Designing a nanobody against a rosid WD40-repeat protein

A tryptophan set in a strand is the landmark of this site, among hydrophobic side chains and loops that carry charged ones. The target is a WD40-repeat-containing domain superfamily protein from rosids, or possibly one domain of it.

Target sequence: MRRGRDVLTQKDGRDPSHSGLKWSTKGKVENLAWDPHSEHSFVASLKDGTVKSFDIRAADLSPSFTFHANDGEVSSISYNIHAPNLLAMGSADESVKLWDLSNNQPSWIARHLPNAGIVFSVSFSADCPFLLDVGGSEGKLKVWDTLSDTGVSRRYGSNRP

Starting nanobody: QVQLVESGGGLVRTGGSLRLSCAASGSISRIDFMKWYRQAPGLQREWIATIATGDRRAYASSVEGRFTGSRENEETVYLYLNNLEPEDTAVYYCEVWLLRRGETYWGQGTQVTVSS

In silico complex, binder last:
């Protein structure tokens, strides 16, 4: 018998006809992306800038990990198809951030200002795995070569002679 | 409001099959995934399957290979129970998740009874 949720729990835990149990008032999902290297895992970005990772094999909706990725809303997220655990996100603060999600211990890699205005979308290129396409309020597609960042190139760059 | 109704339970013999359904009604926005659980008498509720967007599915090891989930449409999900055994006797529940609303909903459950 599990203990710990006494304050919010009914006798058997749920009324099946209810409008549902809610995450906190800040828990609404804004964006969702499936991990291309894990068929059962996805990340969700929340309105408060929190990112949560989930595994659909879990018995409940307990995240595998959670981190505070941005002080405000994340407008878009994209996994790198080539590099495991590399996640890009766009922000209304006009920046793009990169995170390394390895070992369920997210670490910040980079913050970039692509001069695209408010960032509405980010997407890693299908043709060139480390090029990130950035769409923003200024109307022109911008492309960022993420290997130009030292943190990215140390993790994913070629070996040196 | 979203309302869920499970159906399709009943009495079957060992080795039999059933199709359970979970139908959602009401103001349906995007359903992100549906989960199936079961609860045998005197035991804790057990997760058995998840059916998510993009044809992604996962199963508990106790039912993998015997149970198959499928999505009929945005409002209805099936769980096919094959090669049933007496240990599968339980009330089966579905739960839907509306992640963009931060909400979950449960059905009332449907009884499955497997006789030897």
């Amino acid at each position: 018998m599990r203990r710990g949720r006494d304050v919010l729990t009914q006798k058997d835990g749920r009324d099946p006809s209810h409008s549902g149990l809610k995450w906190s008032t800040k828990g609404k999902v804004e964006n969702l992306a499936w991990d291309p290297h894990s068929e059962h895992s996805f990340v969700a970005s929340l309105k408060d800038g929190t990112v949560k990772s989930f595994d659909i094999r879990a018995a409940d909706l307990s995240p595998s990990f959670t981190f505070h990725a941005n002080d405000g809303e994340v407008s878009s997220i994209s996994y790198n198809i080539h590099a495991p655990n590399l996640l890009a996100m766009g922000s209304a603060d006009e920046s793009v951030k990169l995170w390394d999600l390895s070992n369920n211990q997210p670490s910040w890699i980079a913050r970039h200002l692509p001069n695209a205005g408010i960032v509405f979308s980010v997407s890693f290129s299908a043709d060139c795995p480390f090029l990130l396409d950035v769409g923003g309020s200024e109307g022109k597609l911008k492309v960022w070569d993420t290997l130009s960042d030292t943190g990215v190139s140390r993790r994913y760059g070629s070996n040196r002679p | 409001q979203v309302q869920l109704v499970e159906s399709g339970g009943g009495l079957v013999r060992t080795g039999g099959s059933l199709r359970l359904s979970c139908a959602a009604s009401g103001s349906i926005s995007r359903i992100d995934f549906m989960k199936w659980y079961r609860q045998a008498p005197g035991l804790q509720r057990e997760w058995i399957a998840t059916i998510a967007t993009g044809d992604r599915r996962a199963y508990a090891s106790s039912v993998e290979g015997r149970f198959t989930g499928s999505r009929e449409n945005e409002e209805t999900v099936y769980l096919y129970l094959n090669n049933l055994e007496p240990e599968d006797t339980a009330v089966y529940y579905c739960e839907v998740w509306l992640l963009r609303r931060g909400e979950t909903y449960w059905g009332q459950g449907t009884q499955v009874t497997v006789s030897s």

Numbering runs sequentially along each chain, with no antibody scheme. Our landmark is target W34, which initially meets the binder's CDR2, while CDR3 lies against target W23, V29 and L61. Nothing here is measured in a laboratory: every structure and every outcome is a computer prediction. Each step mutates the best binder so far, the incumbent, and is compared with it.

Step 1. What happens with T50P+Y105D, in CDR2 and CDR3? Result: a large predicted loss, so the starting design stays. Binder T50 rests against target I56 and hydrogen-bonds to its backbone, while binder Y105 lies on target S19. The variant cannot be placed reliably, so its contacts are unknown. Proline removes a hydroxyl and constrains the backbone, and aspartate trades a ring for a charge; either could be responsible.

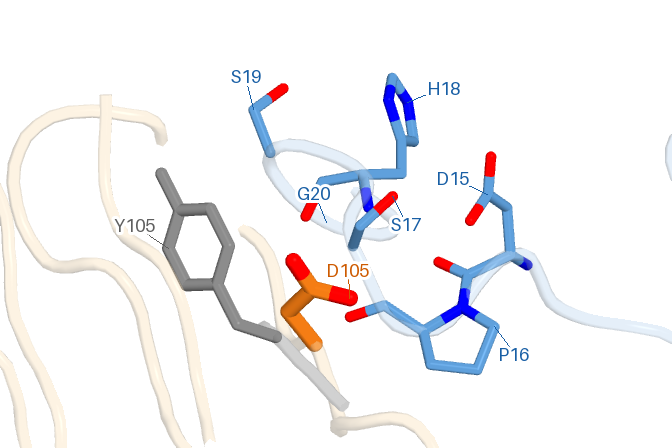
Y105D is overlaid on the earlier pose near target H18, S19 and G20, with the old side chain gray, the new one orange and target residues blue. In every panel, a dashed line is a polar contact in that particular model; the discussion ignores those that don't recur across predictions.

Step 2. How does CDR3 respond to R100Y+G102I? Result: predicted affinity is lower, and both mutations are dropped. Binder R100 hydrogen-bonds to the backbone of target E30, and binder G102 grazes target L21, K22, W23 and K28. No dependable pose emerges afterward. Tyrosine may forfeit the hydrogen bond, or branched isoleucine may crowd a spot that suits glycine.

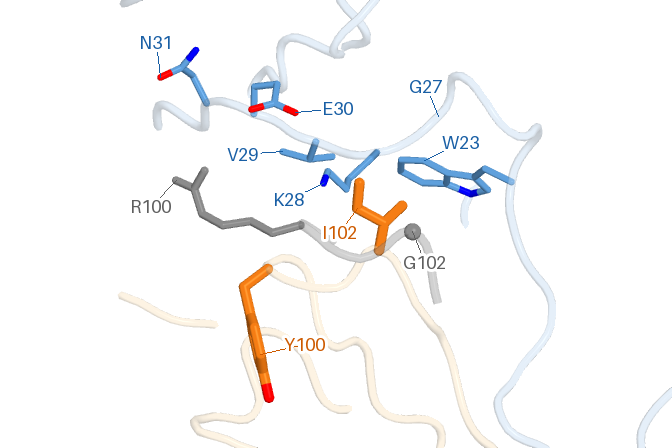
R100Y+G102I is laid onto the earlier pose beside target W23, K28, V29 and E30.

Step 3. What about two alanines, R57A+G102A? Result: a predicted gain, and this becomes the incumbent. In CDR2, R57 only brushes target H40 and I56, whereas A57 makes a backbone hydrogen bond to that histidine. In CDR3, A102 turns glycine's glancing contacts into packing against target W23 and K28, and pairs its backbone with that of the tryptophan. Small side chains may let both loops settle closer, but neither mutation can claim the credit alone.

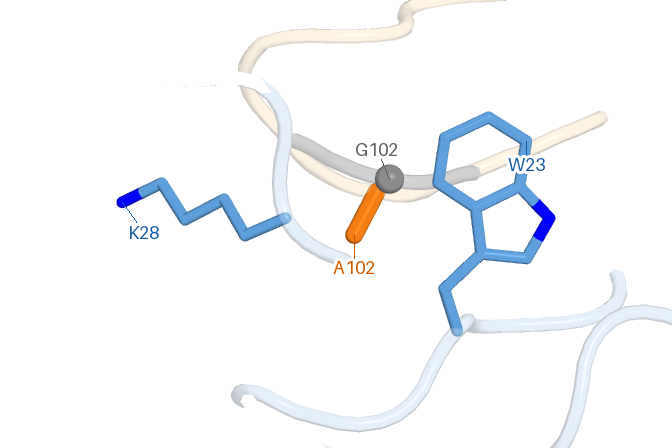
G102A is shown with target W23 and K28.

Step 4. What follows from the more hydrophobic pair D32W+T53V? Result: it is predicted to be severely damaging and is discarded. D32 in CDR1 has no lasting target contact, and T53 in CDR2 just reaches target W34. Those sparse contacts do not explain the loss, and the variant has no trustworthy pose to inspect.

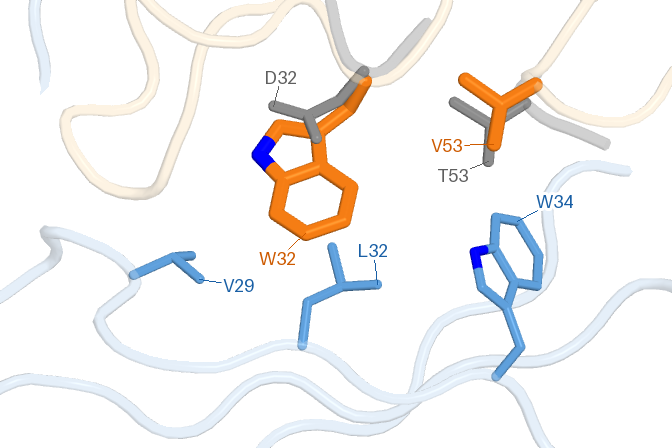
D32W+T53V is superimposed on the earlier pose with target V29, L32 and W34.

Step 5. What does Y105S do on its own in CDR3? Result: predicted affinity is far lower, so tyrosine stays. In the incumbent, Y105 only skims target S19 and G20, yet with serine the binder's placement becomes uncertain. The ring may support the binder's own loop, a role that target contacts would not reveal. That would also fit step 1.

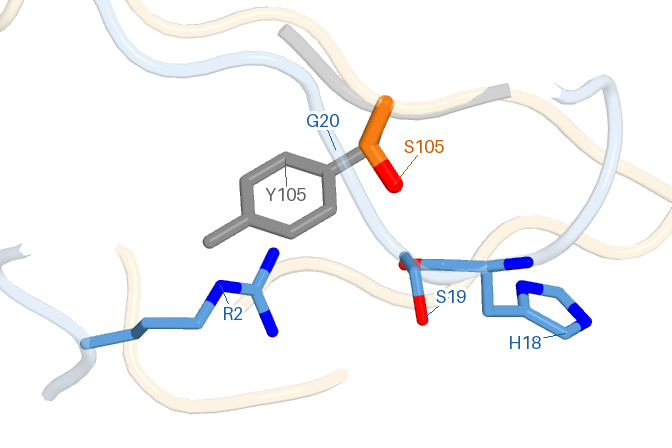
Y105S appears on the earlier pose near target R2, H18, S19 and G20.

Step 6. And if CDR2 takes on a negative charge, with T53E? Result: the mutation is predicted to be advantageous and is kept. Where threonine hardly meets target W34, glutamate both lies against it and hydrogen-bonds to it. Its longer chain plausibly brings an acceptor within reach of the indole NH. Elsewhere, binder T104 gains packing with target W23, while binder F33 loses it with target W34 and I56.

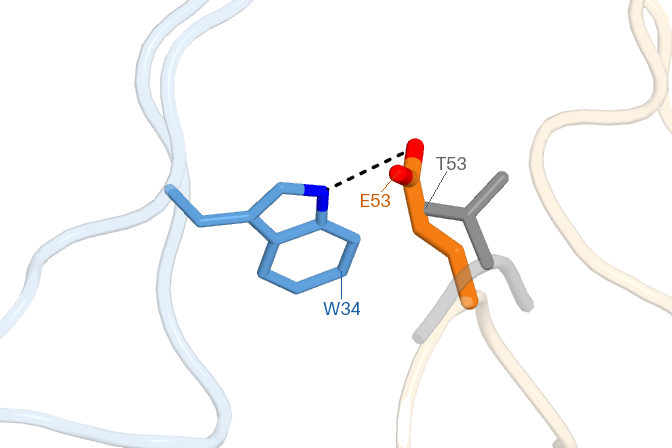
T53E is shown beside target W34.

Step 7. Suppose two arginines become tyrosines, in R56Y+R100Y: what then? Result: a large predicted loss leaves the incumbent in place. In CDR2, Y56 still rests on target W34 but lacks arginine's hydrogen bond to the backbone of target E39. Binder position 100 makes only faint contact either way. Binder K35 also loses its bond to the backbone of target A59, though binder T104 gains one to that of target L21. The missing R56 bond is a reasonable suspect, but it is not tested separately.

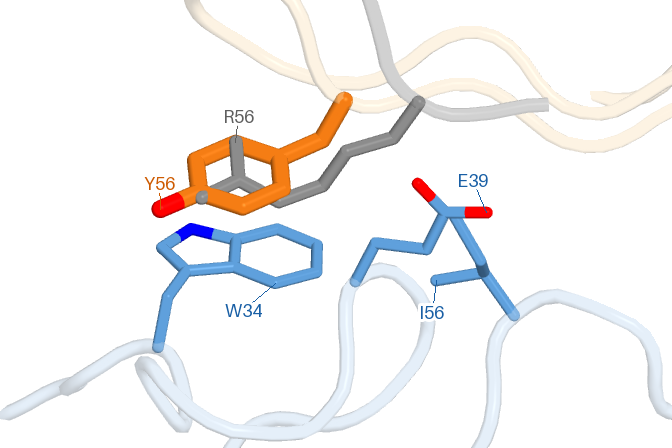
R56Y is shown among target W34, E39 and I56.

Step 8. What is the effect of removing one methyl group from CDR3, with T104S? Result: predicted affinity is lower, and threonine is retained. Binder T104 pairs its backbone with target L21 and leans on target W23; serine merely grazes target G20 and K22. The pose shifts, and binder A102 and E103 lose their contacts with target W23 and K22, respectively. The methyl group may help hold this whole stretch in position.

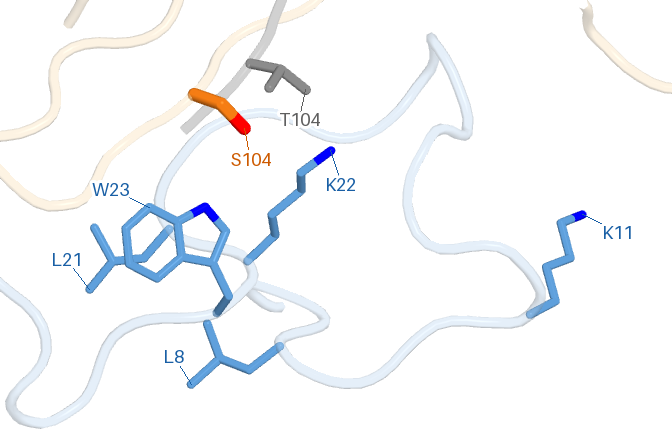
T104S is shown with target L21, K22 and W23.

Step 9. How does E95F fare at the base of CDR3? Result: predicted affinity is higher, giving a new incumbent. Glutamate scarcely reaches target L8, whereas phenylalanine sits against target L61. As the binder shifts, its F33 regains target W34 and I56, and its W97 meets target F54. In exchange, binder F33 leaves target L61, and binder K35 and A102 each lose a hydrogen bond. A better hydrophobic fit seems to outweigh those costs.

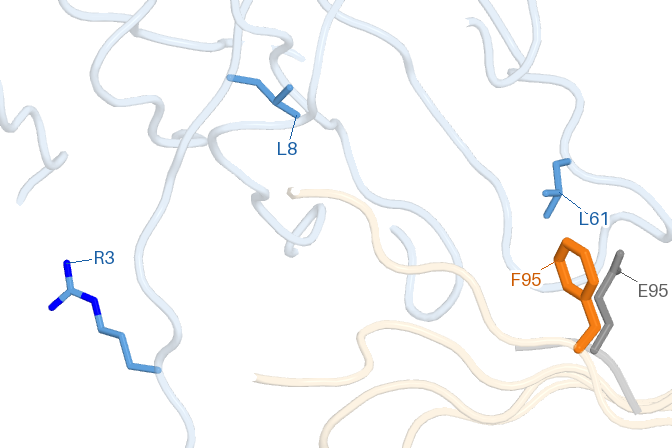
E95F is shown with target R3, L8 and L61.

Step 10. What comes of a small polar side chain in CDR1, with F33N? Result: it is predicted to be strongly damaging and is set aside. Binder F33 nestles among target L32, W34, F42 and I56, and the variant yields no reliable pose. An amide probably covers this hydrophobic patch poorly and is costly to strip of water.

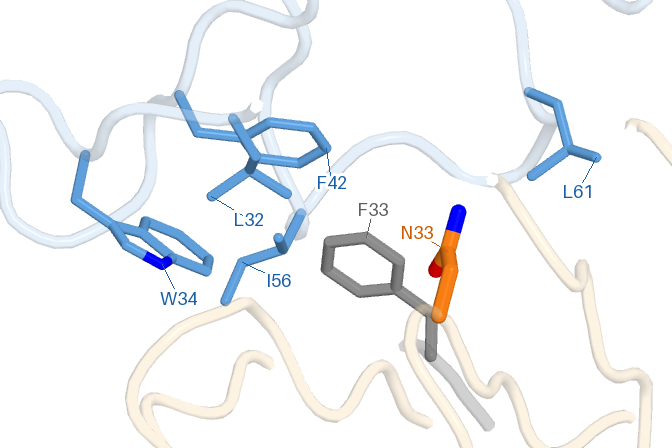
F33N is laid onto the earlier pose among target L32, W34, F42, I56 and L61.

Step 11. What do two glycines, D55G+A102G, bring? Result: a predicted gain, and both carry forward, undoing one mutation from step 3. Position 55 in CDR2 has no steady target contact before or after. In CDR3, alanine's packing against target K28 fades to a light touch on target G27 and K28, while framework R45 picks up target H18. These contacts offer no clear explanation, though freer loop backbones might contribute.

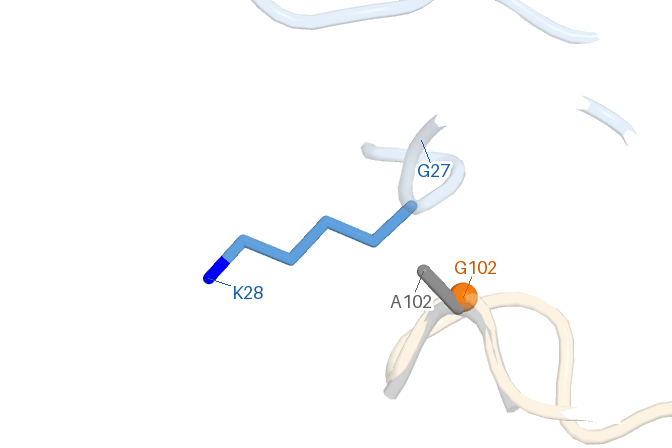
A102G is shown near target G27 and K28, with the old binder laid onto the new pose.

Step 12. Where does M34F, in CDR1, leave us? Result: it is predicted to be tolerated, with about the same affinity, and the incumbent stays. Neither side chain holds a target contact. The pose shifts, binder F33 loses target L32, and binder L99 loses its backbone pairing with target V29, with no evident net cost.

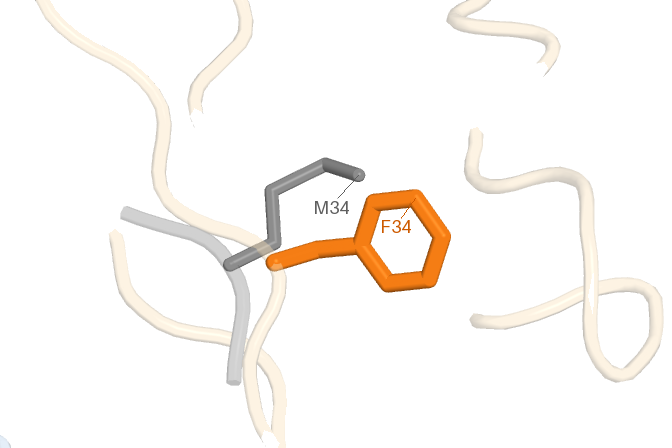
M34F is shown with no target residue close enough to draw.

Step 13. What should we expect from R101T+T104S in CDR3? Result: predicted affinity is much lower, and neither mutation is kept. Binder R101 only brushes target K28, but binder T104 now hydrogen-bonds to the backbones of target G13 and W23. Neither replacement keeps a steady contact, and binder R45 and L99 lose their links to target H18 and V29. Step 8 points to serine as a contributor, although R101T may add to the loss.

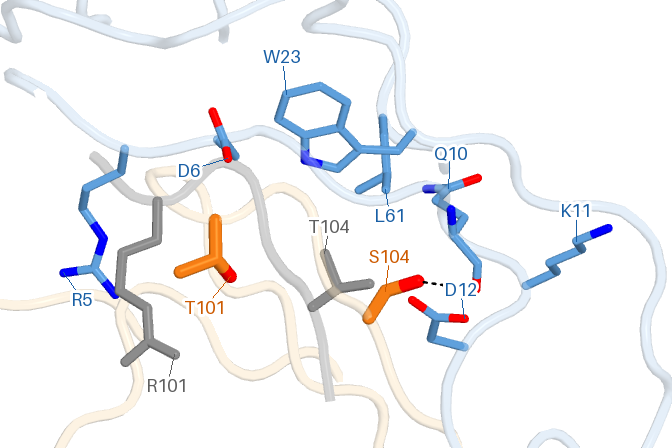
R101T+T104S is shown with target residues including K11, D12, W23 and L61.

Step 14. How does R100W+G102S play out in the same loop? Result: predicted affinity is essentially unchanged, so the incumbent remains. Binder W100 spreads over target V29, E30, N31 and L32, where arginine makes only passing contact, and S102 touches the target as lightly as glycine does. However, the pose shifts, costing the same binder R45 and L99 contacts as in step 13. New packing may simply offset what is lost.

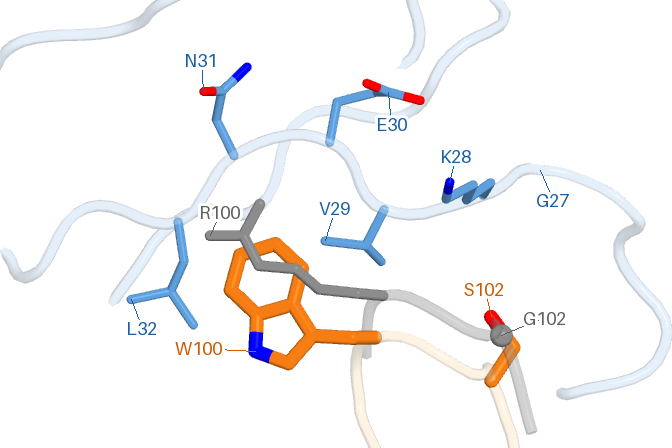
R100W+G102S is shown along target residues G27 through L32.

Step 15. What happens when CDR1 and CDR3 receive F33I+R101D? Result: the pair is predicted to be advantageous and is adopted. Isoleucine keeps phenylalanine's contacts with target W34 and F42 but gives up target L32 and I56. Binder D101, like arginine, only grazes target K28, though its negative charge may suit that lysine better. The pose shifts, binder R56 regains its bond to the backbone of target E39, and binder R45 leaves target H18. Either mutation, or both, could account for the gain.

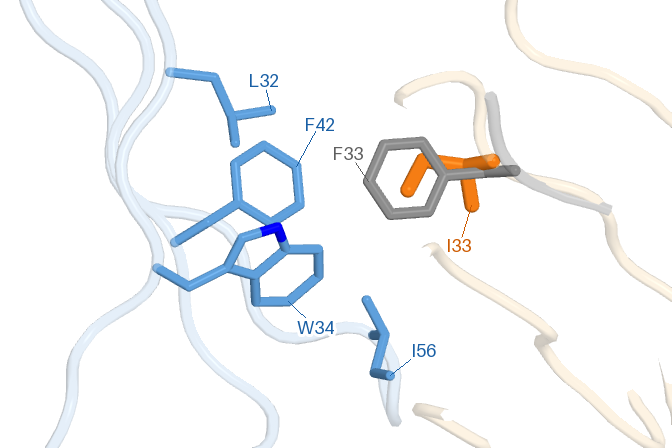
F33I is shown among target L32, W34, F42 and I56.

The best design overall is this incumbent, F33I+T53E+D55G+R57A+E95F+R101D, whose predicted affinity is far higher than at the start and whose interface is modelled with confidence.

Final nanobody: QVQLVESGGGLVRTGGSLRLSCAASGSISRIDIMKWYRQAPGLQREWIATIAEGGRAAYASSVEGRFTGSRENEETVYLYLNNLEPEDTAVYYCFVWLLRDGETYWGQGTQVTVSS

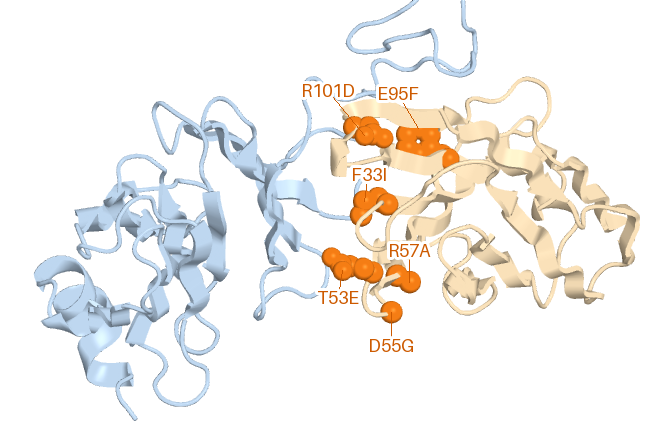
The whole final complex shows the target in pale blue and the binder in pale orange, with side chains that differ from the start as orange spheres.

So what does this target want from a binder? The predictions favor surrounding target W34 with a hydrogen-bonding glutamate at binder position 53, alongside binder A52 and R56, the arginine also reaching the backbone of target E39. They favor hydrophobic side chains nearby: isoleucine or phenylalanine at 33 against target W34 and F42, and phenylalanine at 95 against target L61. Binder W97, L99 and framework Y37, W47 and W106 add packing, though none is tested by mutation. Binder K35, Y37, T50, L99, R100 and T104 hydrogen-bond to the target's backbone.

The predictions argue most directly against asparagine at binder position 33 and serine at 104 or 105. Evidence from paired mutations is less certain, but it leans toward small residues at 55, 57 and 102 and aspartate at 101, and away from T50P, D32W, T53V and R56Y. Extra contact need not bring a predicted gain, and a residue that hardly meets the target, like binder Y105, can still be worth keeping.